# Mutations in a minibinder against a protein adenylyltransferase

The surface that this binder covers on its target, a protein adenylyltransferase, takes in one face of a helix, the loop leading into it, and a neighboring strand that runs into a short helical turn. The binder is a helical protein of 87 residues.

Target sequence: MSVYNQVQKNRDRILEIAAEHGAYKIKLFGSVVRGEDKSDSDIDFLVEFEQNRSLIDHIALKQDLEDLLGHEVDVVTEGSLHRYIKENVQKEAVSL

Starting binder sequence: PSIEDIIRVIEEYVRNGGIQPVETAMEVIRLLRQTAREVKHRRVKGILLQMAKILELYLYGDKLEKYLRDALEILEEIYARYGEANQ

The two are predicted to dock like this:
Amino acid sequence: MSVYNQVQKNRDRILEIAAEHGAYKIKLFGSVVRGEDKSDSDIDFLVEFEQNRSLIDHIALKQDLEDLLGHEVDVVTEGSLHRYIKENVQKEAVSL
Amino acid sequence: PSIEDIIRVIEEYVRNGGIQPVETAMEVIRLLRQTAREVKHRRVKGILLQMAKILELYLYGDKLEKYLRDALEILEEIYARYGEANQ
């Protein structure tokens, strides 16, 4: 099963975990979306956090998604993207 | 380096009115990674490394100053509970 299909199979649980940490507008991007992933590829999520959520929520979301999916996970926000790569990420991102 | 050293760097940044947040974050990231190499407590080590990675992602983002302040609070809690986590 591809990493992309594994993510989609777990879509509801991912959205539930995200909501627990105040994350919304969850999107998938990077090698997994481009079909370039390997069995050990990181999974890249683009999210937004509710106002007043802290760095603890970011750390916990990353850890919980890693526990769920069995892959290393990167969680980023639009505010954290370097402007030169932001357009490319936004073009390829797939909403969950 | 130690958790106390990192706390001191962020405290000085706050005391000076938040001047040079990117330079401060780069120093904090370096210190977090160096300190994590010496920390024996697995959960604390993981928190330090993840904090460093997230701060690096936010270096040029609009949440950097907020996350530096959040990091200070987290590090103070770790220090109060475990003291020098490299024991």
């Amino acid at each position: 099963m591809s990493v992309y299909n594994q993510v989609q199979k777990n879509r509801d649980r991912i959205l539930e975990i995200a909501a627990e940490h105040g994350a919304y507008k969850i999107k998938l991007f990077g090698s997994v979306v481009r079909g370039e992933d390997k069995s050990d590829s990181d999974i890249d999520f683009l999210v937004e956090f509710e106002q007043n959520r802290s760095l603890i929520d970011h750390i916990a979301l990353k850890q919980d998604l890693e526990d769920l999916l069995g892959h290393e996970v990167d969680v980023v926000t639009e505010g954290s993207l370097h402007r030169y790569i932001k357009e490319n990420v936004q073009k390829e991102a797939v909403s969950l | 380096p130690s958790i106390e050293d990192i706390i001191r760097v962020i405290e000085e940044y706050v005391r000076n009115g938040g001047i040079q947040p990117v330079e401060t974050a780069m120093e904090v990231i370096r210190l977090l990674r160096q300190t994590a190499r010496e920390v024996k407590h697995r959960r604390v080590k993981g928190i330090l490394l993840q904090m460093a990675k997230i701060l690096e992602l936010y270096l040029y983002g609009d949440k950097l100053e907020k996350y530096l302040r959040d990091a200070l609070e987290i590090l103070e809690e770790i220090y109060a509970r475990y003291g020098e986590a490299n024991q």

All structures and binding effects described here are computed, and none has been checked by experiment. Each round makes one mutation in the incumbent, the best binder so far, and is judged against it. The first incumbent is the starting design, which cannot be placed on the target with confidence.

1. What happens when G61Q gives a glycine in a binder loop a polar side chain? Predicted binding is essentially unchanged. Neither version has a reliable position on the target, so there are no contacts to compare, and the starting design stays.

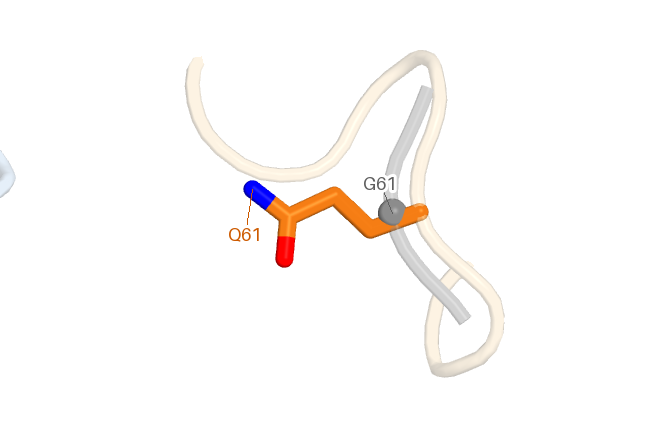
G61Q is shown with the old residue in gray and the new in orange; target residues, blue in the close-ups, are too distant to appear here. Throughout, dashed lines are the polar contacts of just the one model drawn; the text follows the consensus of the predictions, so the two can differ.

2. Does Q50V, which puts a short, branched hydrophobic side chain in the binder's third helix, help or hurt? The variant is predicted to bind more weakly. Placement is uncertain both before and after, so contacts cannot tell us why.

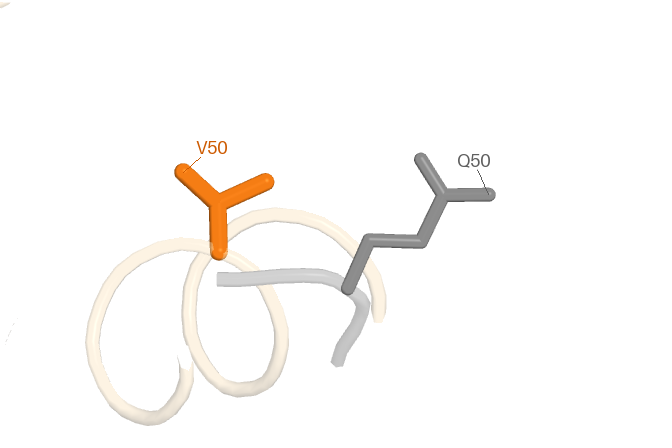
Q50V is shown with no target residue near enough to draw.

3. Can I10L, a change of branching in the binder's first helix, make a difference? Predicted binding is improved, and this variant becomes the incumbent. The binder now takes a definite position, although its L10 has no consistent contact with the target. The effect is presumably indirect, perhaps through the way the binder's own helices fit together.

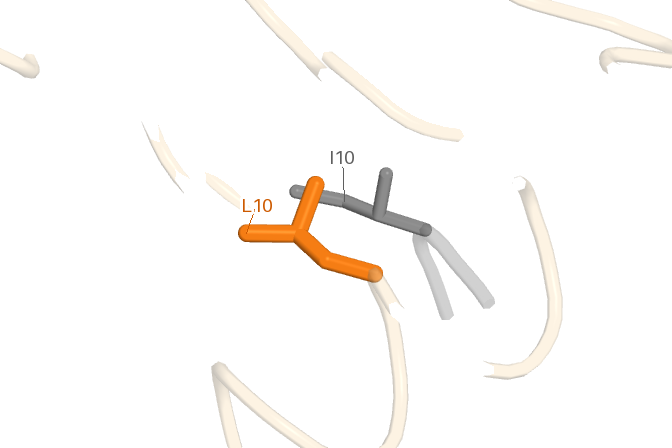
I10L is shown with no target residue in drawing range.

4. What does K66Y do by replacing a lysine in the binder's fourth helix with an aromatic residue? The modelled interaction gets much weaker. The lysine only grazes R53 and S54 in the target's loop, yet with tyrosine the binder loses its defined placement. A broad, rigid ring may be hard to accommodate where a flexible chain fits.

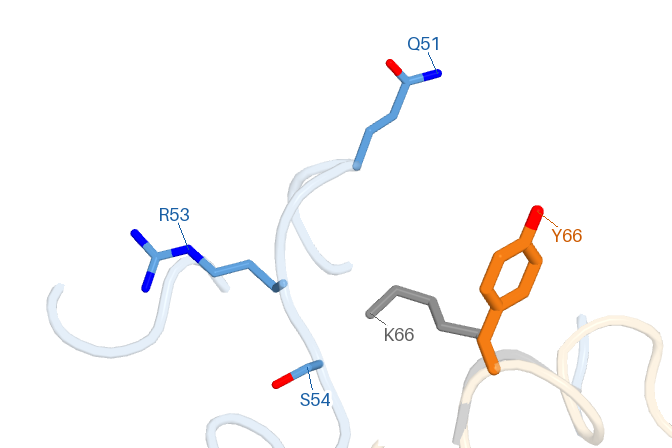
K66Y appears beside target residues Q51, R53 and S54.

5. One turn along the same helix, how does D70I fare? It is expected to reduce affinity sharply. The aspartate rests against target L55 and hydrogen-bonds to its backbone, whereas the isoleucine variant cannot be reliably placed. Isoleucine might seem a natural neighbor for leucine, but its side chain cannot accept a hydrogen bond, which is probably what this spot requires.

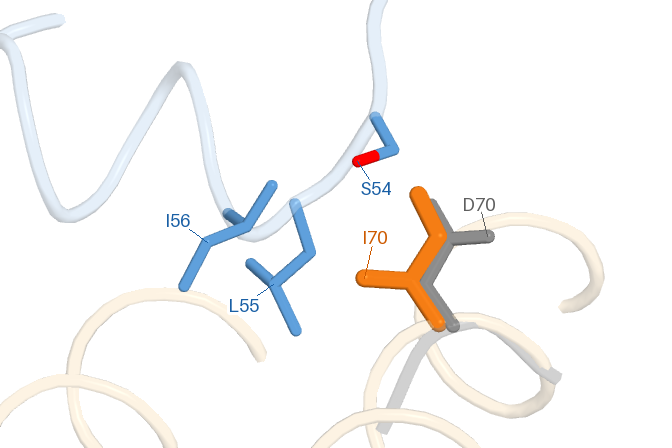
D70I is drawn with target residues S54, L55 and I56.

6. Does it matter if K53R exchanges one positive residue for another in the binder's third helix? The variant is predicted to bind far more tightly and takes over as incumbent. Lysine forms a salt bridge with target D74; arginine keeps it and also lies against target K62. Elsewhere, binder L57 now meets target D74, and binder D62 settles against target G79 with a hydrogen bond between their backbones. Arginine's longer reach and flat charged group may seat this whole stretch better.

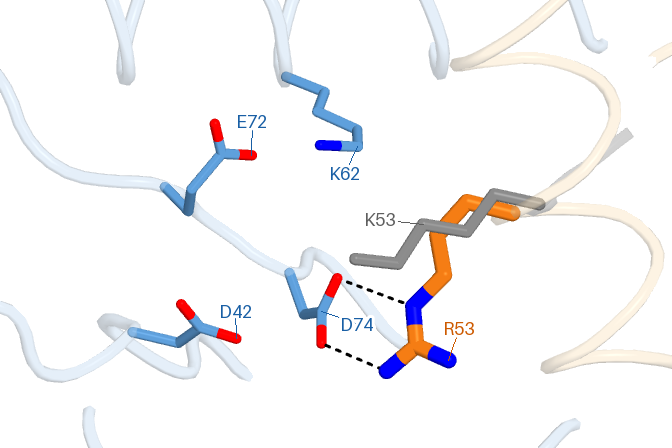
K53R is shown among target residues D42, K62, E72 and D74.

7. Back at binder position 50, what comes of leucine, in Q50L? Predicted binding is greatly reduced. The glutamine lies against target I59, K62 and Q63 and hydrogen-bonds to target E66, while the leucine variant has no dependable placement. Taken with the valine result, this suggests that branched hydrophobic side chains fit poorly against this part of the target helix.

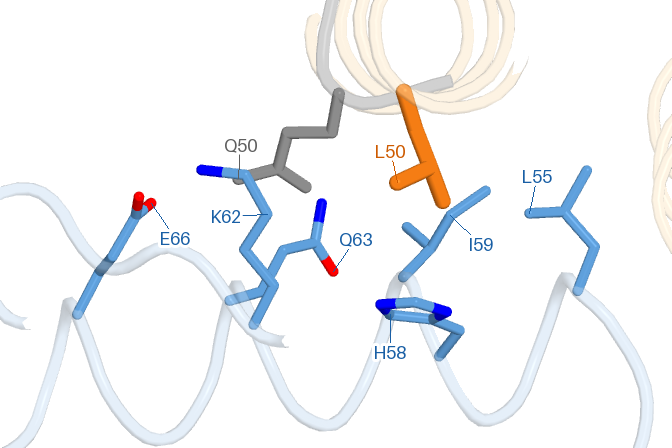
Q50L appears with target residues L55, H58, I59, K62, Q63 and E66.

8. Are leucine and isoleucine interchangeable when L57I swaps them in the third helix? The modelled interaction becomes far weaker. Leucine sits against target D74, but isoleucine meets target S80 instead. Binder Q50 also loses its hydrogen bond to target E66, and binder R53 its contact with target K62. Branching nearer the backbone seems to disturb the fit along the helix.

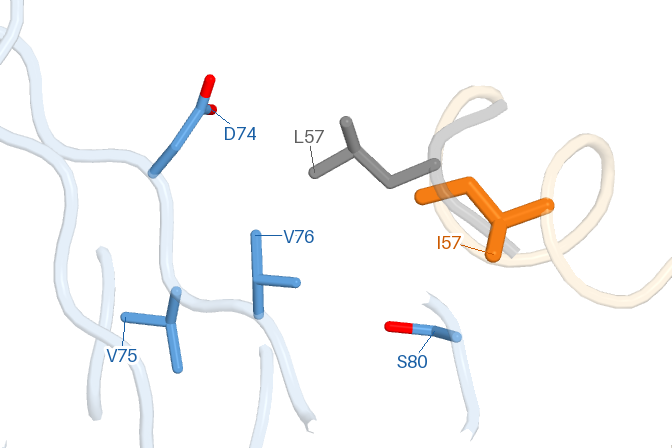
L57I is drawn beside target residues D74, V75, V76 and S80.

9. What if D62G removes a side chain from the loop between the binder's third and fourth helices? Predicted binding is reduced. The aspartate nestles against target G79, with a hydrogen bond joining their backbones, whereas glycine makes only glancing contact. Glycine has the atoms for that bond, so its greater flexibility is a plausible cause.

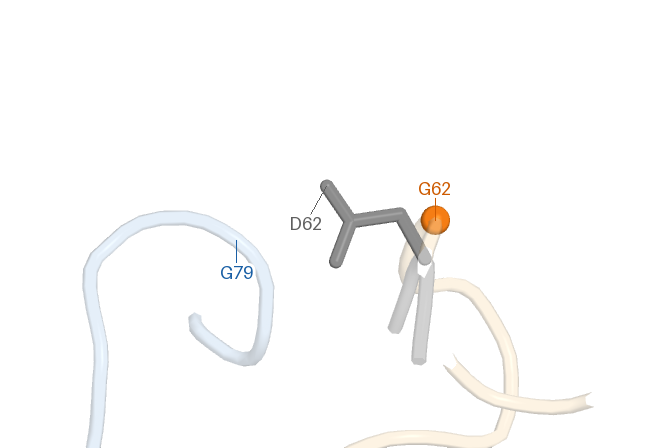
D62G is shown with target residue G79.

10. How much does one carbon count when I54V trims it from the third helix? The variant is predicted to bind much more weakly. Isoleucine spans target L55, H58, I59 and K62, and of these valine reaches only L55 and H58. Binder L57 gains contact with target V76 and binder Y58 a hydrogen bond to target H58, but these apparently do not make up for the thinner packing.

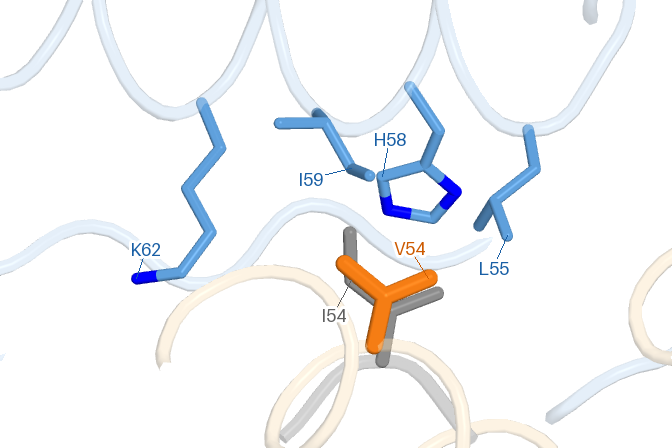
I54V appears with target residues L55, H58, I59 and K62.

11. What follows from K63N, which puts a shorter, neutral residue at the start of the fourth helix? A large drop in affinity is expected. Lysine brushes target F49 and T77, while asparagine keeps no steady contact, although binder Y60 now meets target H82. Lost reach may matter, but such light contacts do not fully explain so large an effect.

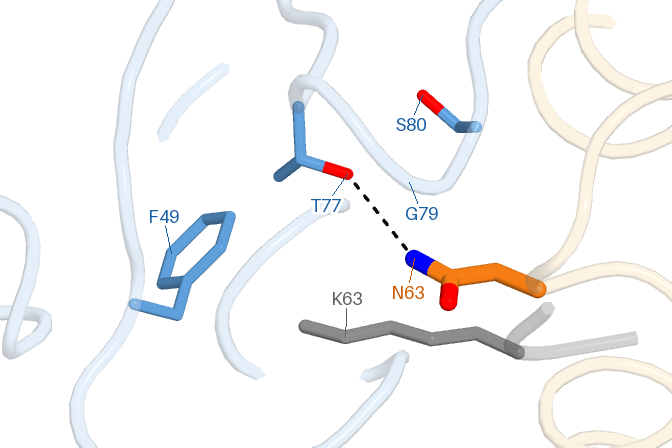
K63N is drawn with target residues F49, T77, G79 and S80.

12. Which way does Y58E go, trading an aromatic ring in the third helix for an acid? The modelled interaction gets much stronger, and the mutation is carried forward. Tyrosine leans on target H58 and S80 and hydrogen-bonds to target T77. Glutamate fits against the target's H58 and T77, with hydrogen bonds to the T77 backbone and the T77 and S80 side chains. Binder K63 also closes in on target T77. A carboxylate probably suits this cluster of hydrogen-bond donors better than a bulky ring does.

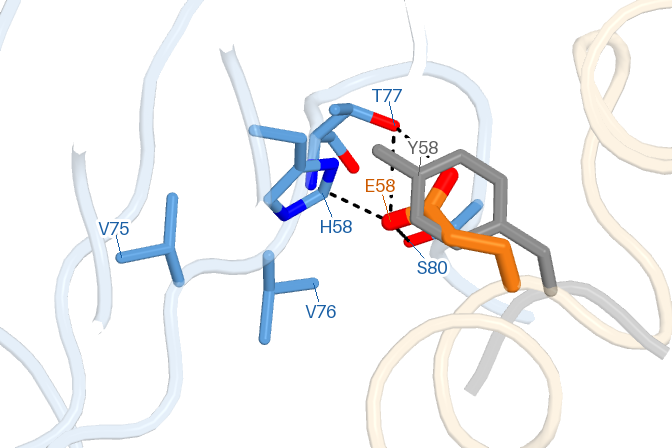
Y58E is shown among target residues H58, V75, V76, T77 and S80.

13. Returning to the binder's loop, what does D62N do by removing the charge while keeping the shape? Predicted binding stays about the same, and the incumbent stands. In this incumbent the aspartate only skims target G79, and asparagine sits more closely against it. The negative charge appears dispensable here.

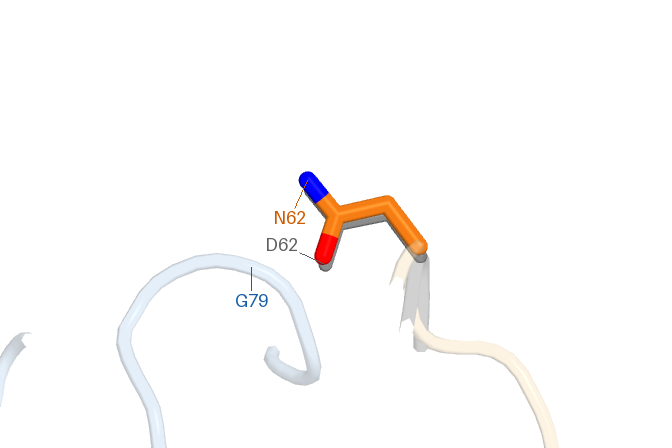
D62N appears next to target residue G79.

14. How does the design respond to A71R, a long, charged side chain in the fourth helix? It is predicted to bind far more weakly. Alanine just reaches target L55, and with arginine the binder's placement becomes uncertain. Bulk, charge or both may be unwelcome beside that hydrophobic residue.

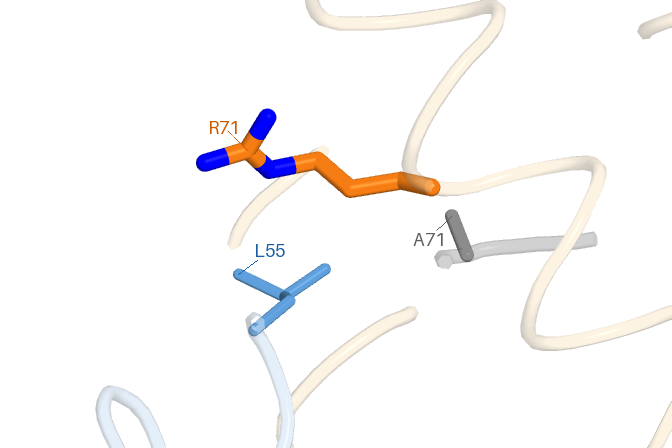
A71R is drawn with target residue L55.

15. Next door, what is the effect of lengthening the acid with D70E? Expected affinity hardly moves, so aspartate is retained. Both acids contact target S54 and hydrogen-bond to the backbone of target L55. Glutamate gives up the packing against that leucine, and binder Q50 loses touch with target Q63. Set beside D70I, this points to the hydrogen bond as the important feature.

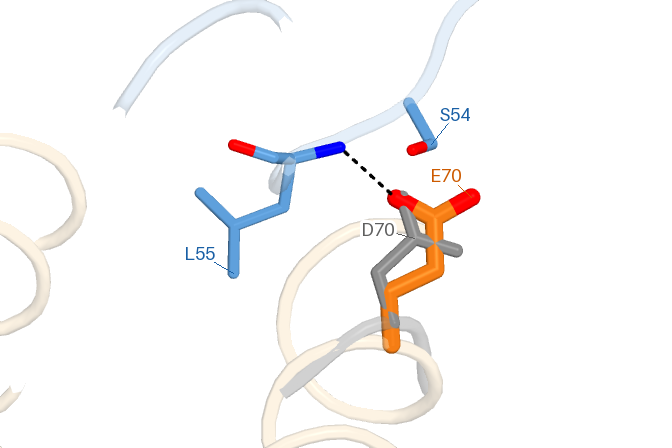
D70E is shown beside target residues S54 and L55.

16. What about L57T, which makes binder position 57 smaller and polar? Predicted binding falls steeply. Leucine's contact with target D74 gives way to faint contact with target G79 and S80, and the binder shifts. Its R42 gains a salt bridge with target E72 and its R43 meets target E66, but its Q50 loses hydrogen bonds to target K62 and E66 and contact with target Q63. Threonine, like isoleucine, branches next to the backbone, so leucine's shape may be what holds the helix in register.

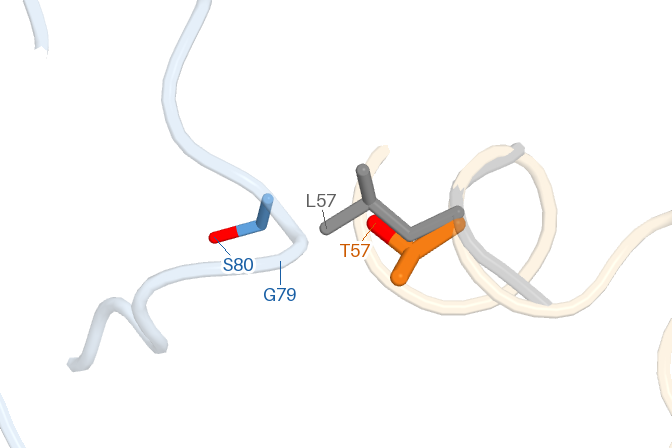
L57T appears with target residues G79 and S80.

17. Suppose R53M keeps a long side chain at binder position 53 but drops the charge: what then? The modelled interaction weakens greatly. Methionine still lies against target K62, but the salt bridge with target D74 is gone. The charge pair therefore seems central to what arginine contributes.

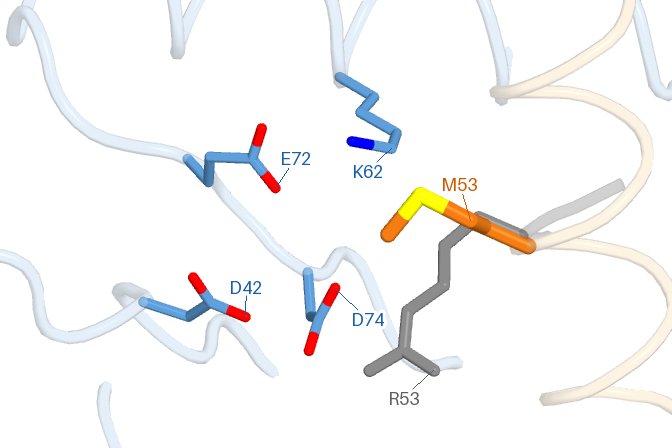
R53M is drawn among target residues D42, K62, E72 and D74.

18. What happens when Q50A cuts binder position 50 down to a methyl group? It is expected to enhance affinity, and the variant becomes the incumbent. Glutamine contacts target K62 and Q63 and hydrogen-bonds to target K62 and E66, while alanine simply tucks against target I59 and K62. Binder E58 also loses its bond to the backbone of target T77. Since valine and leucine both lower predicted binding, the benefit likely comes from alanine's small size and preference for helices.

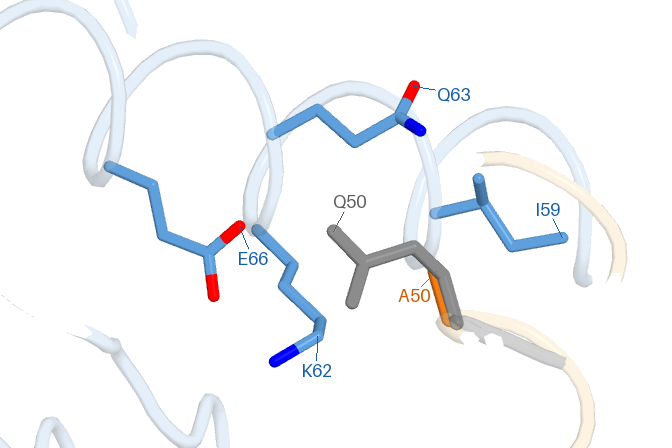
Q50A is shown with target residues I59, K62, Q63 and E66.

19. How does K63M fare, with similar length but no charge at the start of the fourth helix? Predicted binding is about unchanged, and lysine stays. Lysine rests on target T77, which methionine touches only lightly, while binder E58 regains its bond to that residue's backbone. Compared with K63N, this suggests that length matters more than charge.

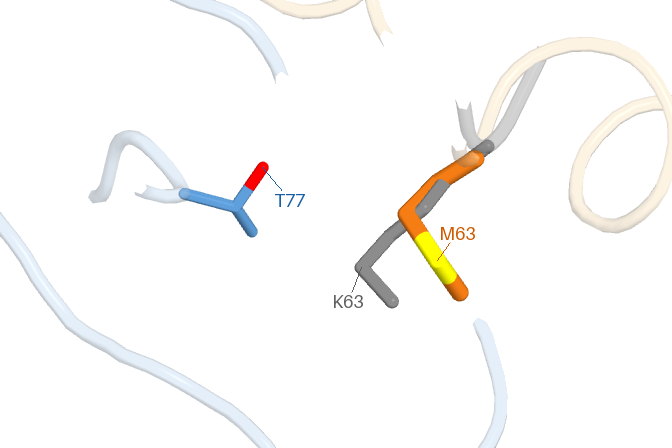
K63M appears beside target residue T77.

The best design of the series carries I10L, Q50A, K53R and Y58E. It has a confidently modelled interface and is predicted to bind far more tightly than the starting design.

Final binder sequence: PSIEDIIRVLEEYVRNGGIQPVETAMEVIRLLRQTAREVKHRRVKGILLAMARILELELYGDKLEKYLRDALEILEEIYARYGEANQ

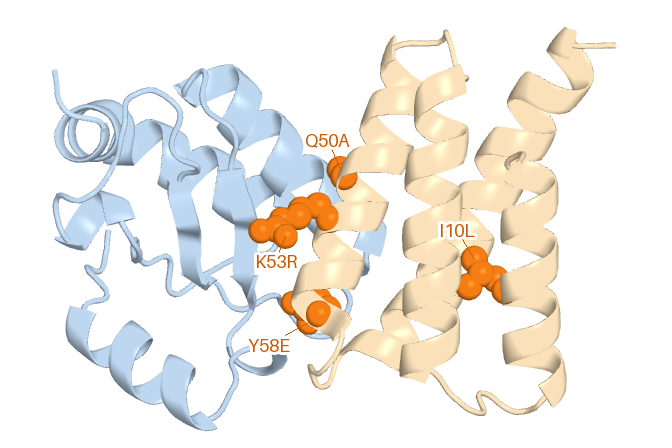
The whole final complex is shown with the target in pale blue, the binder in pale orange, and the side chains that differ from the start as orange spheres.

So what does this target want from a binder? The predictions favor an interface carried by the binder's third and fourth helices and the loop between them. At its hydrophobic center, binder I54 spans target L55, H58, I59 and K62, and valine appears too small for the job. Binder M51, Y67 and I74 also gather around target L55, though no mutation tests them. Alanine is preferred at binder position 50, against the target helix, and leucine at 57, against the strand.

Around that center, the predictions favor well-matched polar groups on the binder: arginine at 53 for target D74, glutamate at 58 for target T77, and either acid at 70 for the backbone of target L55. Binder position 62 accepts aspartate or asparagine, and 63 a long chain such as lysine or methionine. Away from the interface, leucine is preferred to isoleucine at binder position 10.

The changes to avoid in the binder, on these predictions, are valine or leucine at 50, loss of charge at 53, branching next to the backbone at 57, glycine at 62, a short side chain at 63, tyrosine at 66, a hydrophobic replacement at 70 and arginine at 71.